How does a binder grip the exposed strands of a β-rich protein? This site on the bacterial cell shape determination protein CcmA presents backbone groups that need hydrogen-bond partners, among side chains that range from oily to charged. All structures and binding effects described here are computed, and none has been measured.

Target: MDRDDKIDSIIGKSTVINGDIKVDGATKIDGTVEGNITAKDSLIVGRDAVVKGTIVCKSAIIGGQVQGNVTAHEIVELQSGARVAGDIVCKGIIIKDGVFFEGNCRMSQKTKEKQEK

Starting minibinder: GEIVIYPNPKKAEVYVYPTSDGRLFFAVPFSKDEDEETYMIFNGNVDAKKFSEKDLEELKKEIKKLLEENKFKSPEEAKKEIRKLVEEKEKEQ

Predicted starting complex, target first:
């Protein structure tokens, strides 16, 4: 039986948070958050979730609504039905069919550290 | 289908797809730097059913040409002109 849970925090569908959230790990949001979210690892925005504010994470899978900016250090995936209004900064983006996105996606490669290694 | 985008400054591609809700989805490159690539990503206010596959391919070419012929100062400026082009194309259908 696999009991390993890679999610450190879950915010349920009926939860409304007005404020900032900081998780030193992976987070799933199924409720409503108005404020800034900082996750040190992955962030999952569930299909019914609404986030209004700024997201900073390692990687993101977005199935719900995000109004604001997303900064991911790695990959962002927008799942079918996702609605994003704002800008995304990441290393790469995956956009499924049925996504609503209004914004800009800025992607950059890290070049200055490669020459020292 | 899906769209997978990673930075590739040597290769600019315009993506235009009909969505299941009947609109067009756009992902259009707007790069100002070798180290950084910006994609303007938005849904159009147009009826996707009015565009055949041939119309979509032509639209990609026209968007490419628009970006090549103009030096837009911001993604917002470019997106505005692309929307005008797409809306005019819809009226021709």
């Amino acid at each position: 039986m696999d009991r390993d849970d890679k999610i450190d925090s879950i915010i349920g569908k009926s939860t409304v948070i007005n404020g900032d959230i900081k998780v030193d790990g992976a987070t799933k949001i199924d409720g409503t958050v108005e404020g800034n979210i900082t996750a040190k690892d992955s962030l999952i925005v569930g299909r019914d979730a609404v986030v209004k504010g700024t997201i900073v994470c390692k990687s993101a899978i977005i199935g719900g609504q995000v109004q604001g900016n997303v900064t991911a250090h790695e990959i962002v995936e927008l799942q079918s039905g996702a609605r994003v209004a704002g800008d995304i900064v990441c290393k790469g983006i995956i956009i499924k069919d049925g996504v609503f996105f209004e914004g800009n996606c800025r992607m950059s490669q890290k070049t200055k550290e490669k020459q020292e290694k | 289908g899906e769209i997978v985008i990673y930075p590739n400054p040597k290769k600019a591609e315009v993506y235009v797809y009909p969505t299941s809700d009947g609109r067009l989805f756009f992902a259009v490159p707007f790069s100002k730097d070798e180290d950084e690539e910006t994609y303007m990503i938005f849904n159009g206010n147009v009826d996707a059913k009015k565009f055949s596959e041939k119309d979509l391919e032509e639209l990609k070419k026209e968007i490419k040409k628009l970006l090549e012929e103009n030096k837009f100062k911001s993604p917002e400026e470019a997106k505005k002109e692309i929307r005008k082009l797409v809306e005019e194309k819809e009226k021709e259908q």

The 93-residue binder meets the site mainly through its N-terminal loop, strands 2 and 3, and helix 2. Each mutant is compared with the baseline, the best design so far.

## E37V

Binder E37, in strand 3, makes a backbone hydrogen bond with target M107. What does valine do here?

Prediction: The mutant is predicted to bind more tightly and becomes the baseline. The backbone bond stays, and binder S20 and R23 gain hydrogen bonds to target D97 and V99, though binder N43 and E76 lose contacts. Valine's preference for strands may steady the pairing.

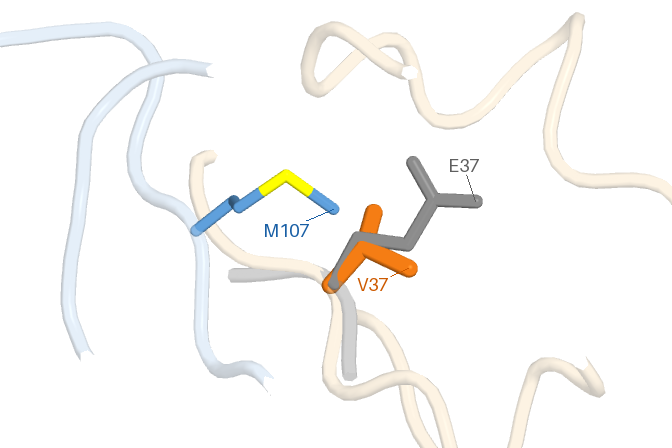
E37V beside target M107, with the old side chain gray, the new one orange and target residues blue. The close-ups each come from a single predicted structure, whose polar contacts are dashed; only those that persist from model to model count as bonds in the text.

## R83M

In helix 2, binder R83 forms a salt bridge with target E102. How does methionine compare?

Prediction: This version is predicted to bind more weakly. Methionine finds no lasting contact, probably because it has no charge to offer the glutamate.

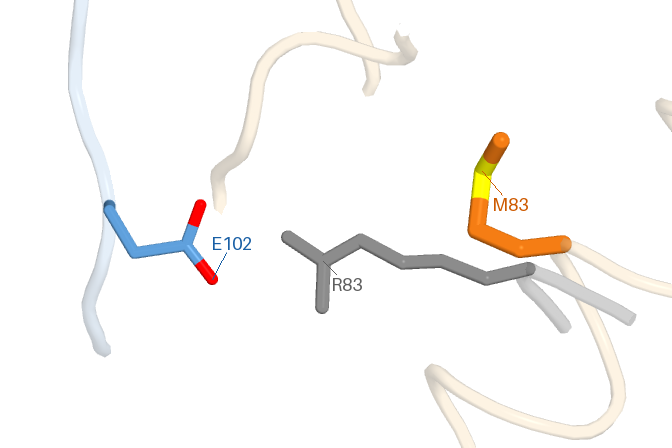
R83M beside target E102.

## Y39T

Binder Y39, in strand 3, pairs with the backbone of target C105 and rests against target M107. What follows a change to threonine?

Prediction: The mutant is predicted to bind far more weakly. It cannot be reliably placed on the target, so the loss of aromatic packing is only a possible explanation.

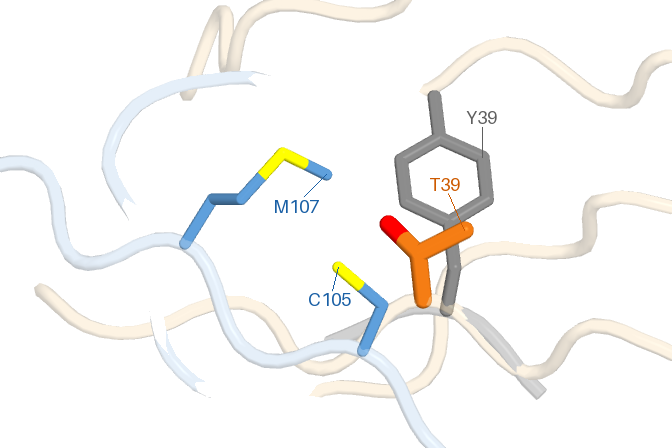
Y39T with target C105 and M107.

## I5V

In the N-terminal loop, binder I5 bonds to the backbone of target I93 and touches target I93 and M107. Does removing one carbon matter?

Prediction: With valine, the design is predicted to bind more weakly. The same partners remain, but the smaller side chain may fill the space less well.

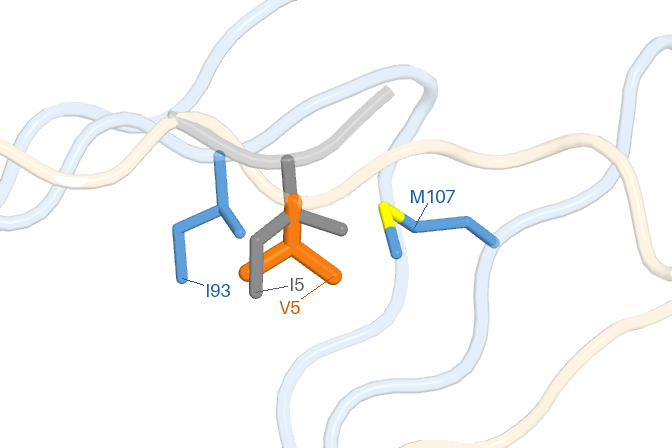
I5V with target I93 and M107.

## I41L

Binder I41, in strand 3, nestles against target I95, F101 and C105 and pairs with target G103. How does its isomer fare?

Prediction: The leucine mutant is predicted to bind more weakly. It keeps all those contacts, so the cause is unclear, though isoleucine's β-branched shape may suit the strand better.

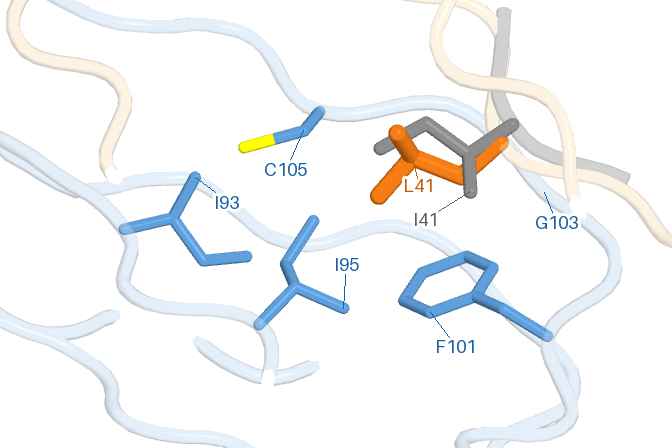
I41L among target I93, I95, F101, G103 and C105.

## N8H

Binder loop residue N8 has no stable target contact. What happens with histidine?

Prediction: Binding is predicted to be about the same, and the change is not kept. Histidine makes a hydrogen bond to target Q109 through its backbone, apparently with little net benefit.

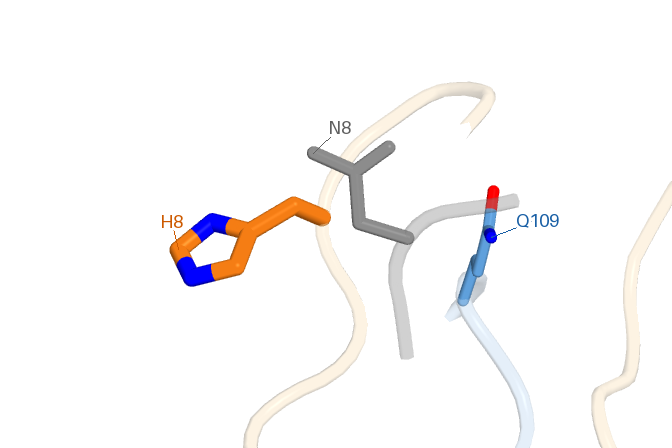
N8H beside target Q109.

## R83N

The baseline retains the salt bridge from R83, in helix 2, to target E102. What if asparagine takes this position?

Prediction: The mutant is predicted to bind more weakly. Like methionine, asparagine holds no steady contact. An oily and a polar replacement both fall short, suggesting that arginine's charge and reach matter.

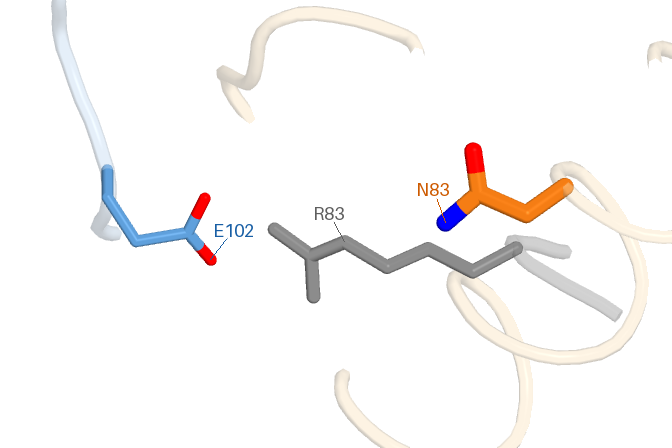
R83N beside target E102.

## Y6R

Binder Y6, in the N-terminal loop, lies against target I75 and G92. What does arginine do in its place?

Prediction: This design is predicted to bind more tightly and becomes the baseline. R6 lies against target I94, and the loop slides by two residues. Binder I5 now pairs with target I95 instead of I93, binder I3 meets target D97, and binder P7 covers target I93. The gain may come from this new register, as arginine forms no salt bridge.

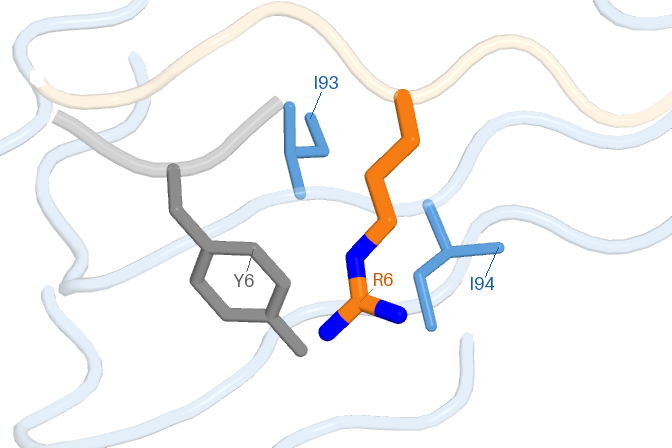
Y6R with target I93 and I94, the old binder laid onto the new pose.

## E2R

Binder loop residue E2 touches target K96 and forms a salt bridge with it. What does reversing its charge do?

Prediction: The arginine mutant is predicted to bind more weakly. It still touches target K96, but the salt bridge is gone and the like charges probably repel.

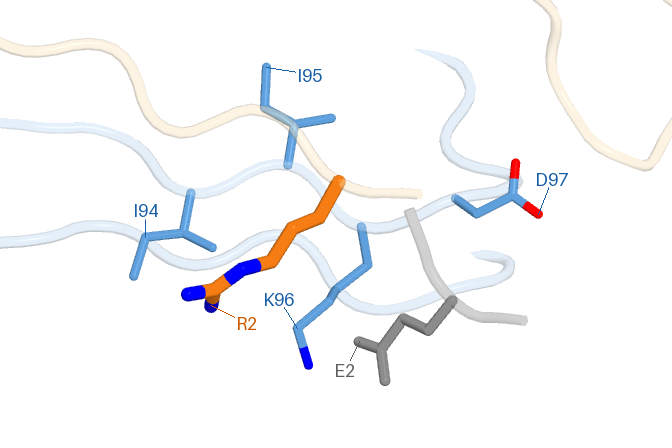
E2R with target I94, I95, K96 and D97, the old binder laid onto the new pose.

## T19Q

Binder T19, in strand 1, only grazes target D97. How does the longer glutamine fare?

Prediction: The design is predicted to bind more weakly. Glutamine gains a hydrogen bond to the backbone of target V99, but the N-terminal loop returns to its earlier register, which may outweigh that gain.

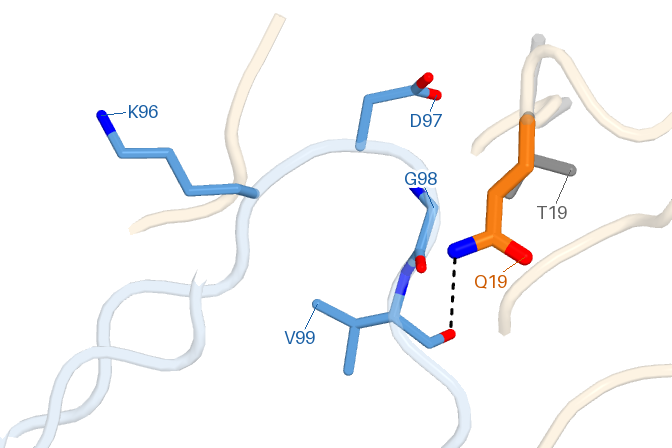
T19Q with target K96, D97, G98 and V99.

## I3M

Binder loop residue I3 leans on target D97 and pairs with its backbone. What is the effect of methionine?

Prediction: This mutant is predicted to bind far more weakly. M3 pairs with and touches target I95 instead, and binder R6 and P7 leave target I94 and I93. Methionine may favor the earlier register, though that alone does not explain so large a loss.

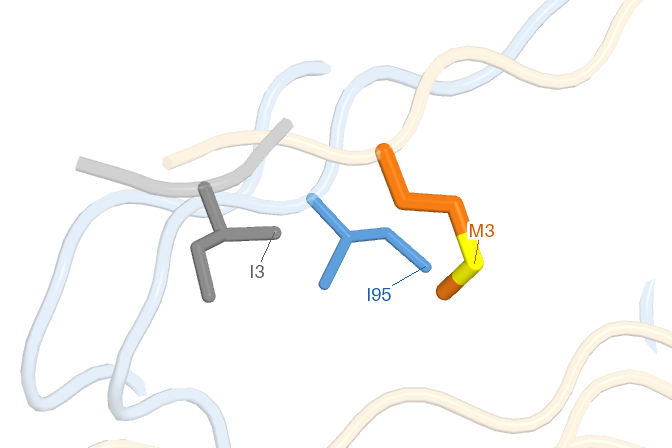
I3M beside target I95, the old binder laid onto the new pose.

## R6I

Binder R6, in the loop, lies along target I94. How does a hydrophobic isoleucine compare?

Prediction: With isoleucine, the binder is predicted to bind more weakly. I6 merely brushes target G92 and Q109, and the loop slips back. Arginine's long, flexible chain may support the shifted register better than isoleucine or tyrosine.

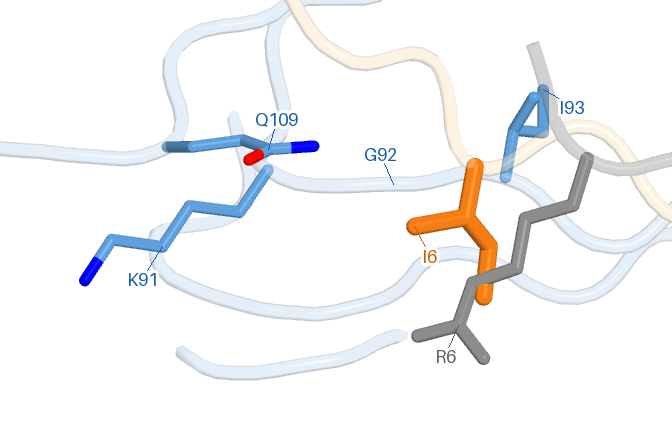
R6I with target K91, G92, I93 and Q109, the old binder laid onto the new pose.

## F42I

Binder F42, in strand 3, makes only glancing contact with target F101 and E102. What happens with isoleucine?

Prediction: The mutant is predicted to bind more weakly. I42 has no lasting target contact, and the N-terminal loop reverts. Local contacts do not explain this; the ring may support the binder's own fold.

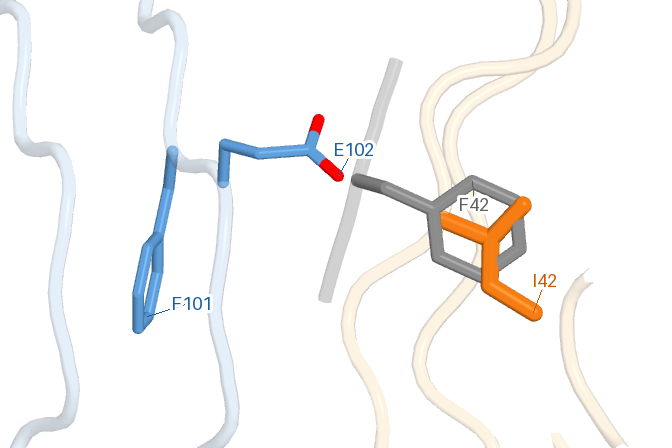
F42I with target F101 and E102.

## K79R

Binder K79, in helix 2, forms a salt bridge with target E102. Does the kind of positive side chain matter?

Prediction: The arginine version is predicted to bind more tightly and becomes the baseline. It keeps the bridge and adds hydrogen bonds to target N104 and the backbone of target G103, while binder F25 gains contact with target V99. The broad guanidinium group probably serves more partners than lysine's amine can.

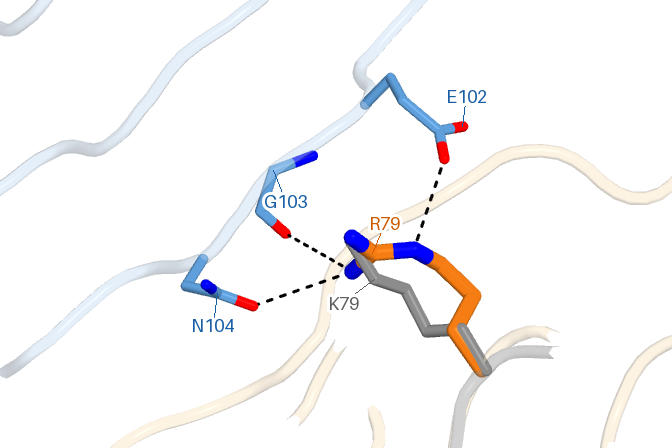
K79R with target E102, G103 and N104.

## P7L

Binder loop residue P7 sits against target I93. What does leucine do here?

Prediction: The design is predicted to bind more weakly. Leucine adds a backbone bond to target I93 and reaches target M107, but binder F25 loses target V99 and F101, and binder I41 loses target I95. The local gain seems to cost central packing.

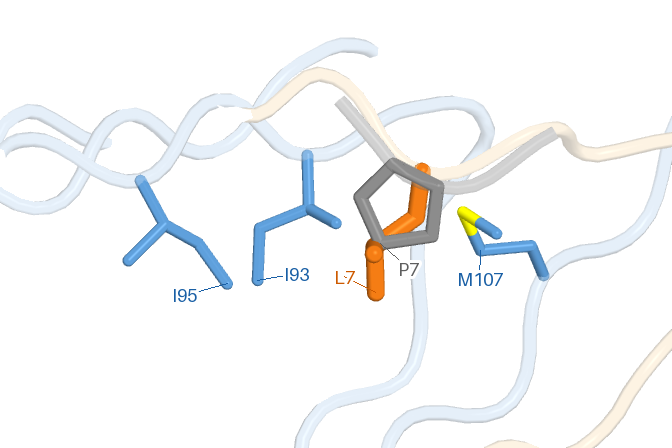
P7L with target I93, I95 and M107.

## P9V

Binder P9, in the same loop, rests on target M107 and Q109. How does valine compare?

Prediction: This mutant is predicted to bind far more weakly. Valine hardly reaches target Q109, and the loop loses its shifted backbone pairing. Proline's rigid ring may hold that arrangement in place.

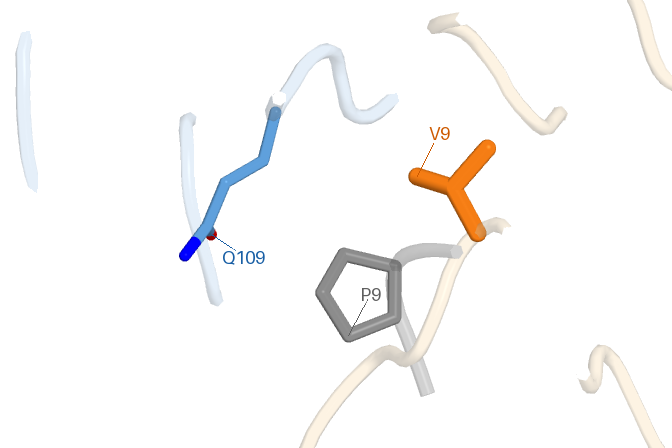
P9V beside target Q109, the old binder laid onto the new pose.

## What the target wants

The best design is E37V/Y6R/K79R. It is predicted to bind far more tightly than the start, with a confidently modelled interface.

Final sequence: GEIVIRPNPKKAEVYVYPTSDGRLFFAVPFSKDEDEVTYMIFNGNVDAKKFSEKDLEELKKEIKKLLEENKFKSPEEARKEIRKLVEEKEKEQ

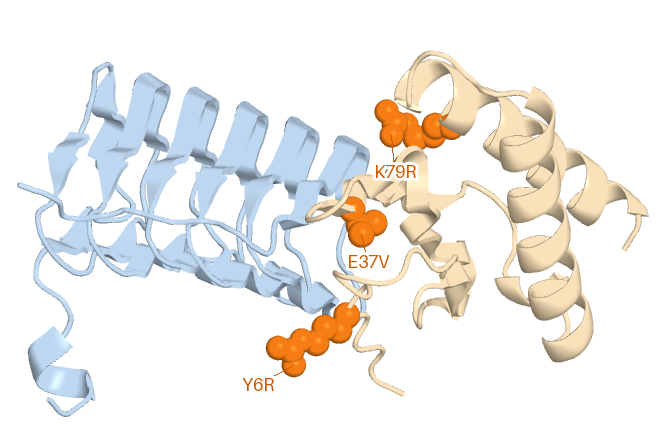
The final complex, with the target pale blue, the binder pale orange and the changed side chains as orange spheres.

The predictions favor backbone pairing along two stretches of the target. In binder strand 3, V37, Y39 and I41 pair with target M107, C105 and G103. The preferred side chains are β-branched at 37 and 41 and aromatic at 39 and 42, with binder F25 and I41 covering target I95 and F101.

In the binder's loop, I3 and I5 pair with target D97 and I95, an arrangement favored by arginine at 6 and accompanied by proline packing at 7 and 9. In helix 2, arginines at 79 and 83 complement target E102.

The predictions argue against neutralizing binder position 83, placing a positive charge at binder position 2 beside target K96, trimming binder I5 or Y39, and replacing binder P7 or P9. They also disfavor new contacts that come at the expense of the loop's register or the central hydrophobic packing.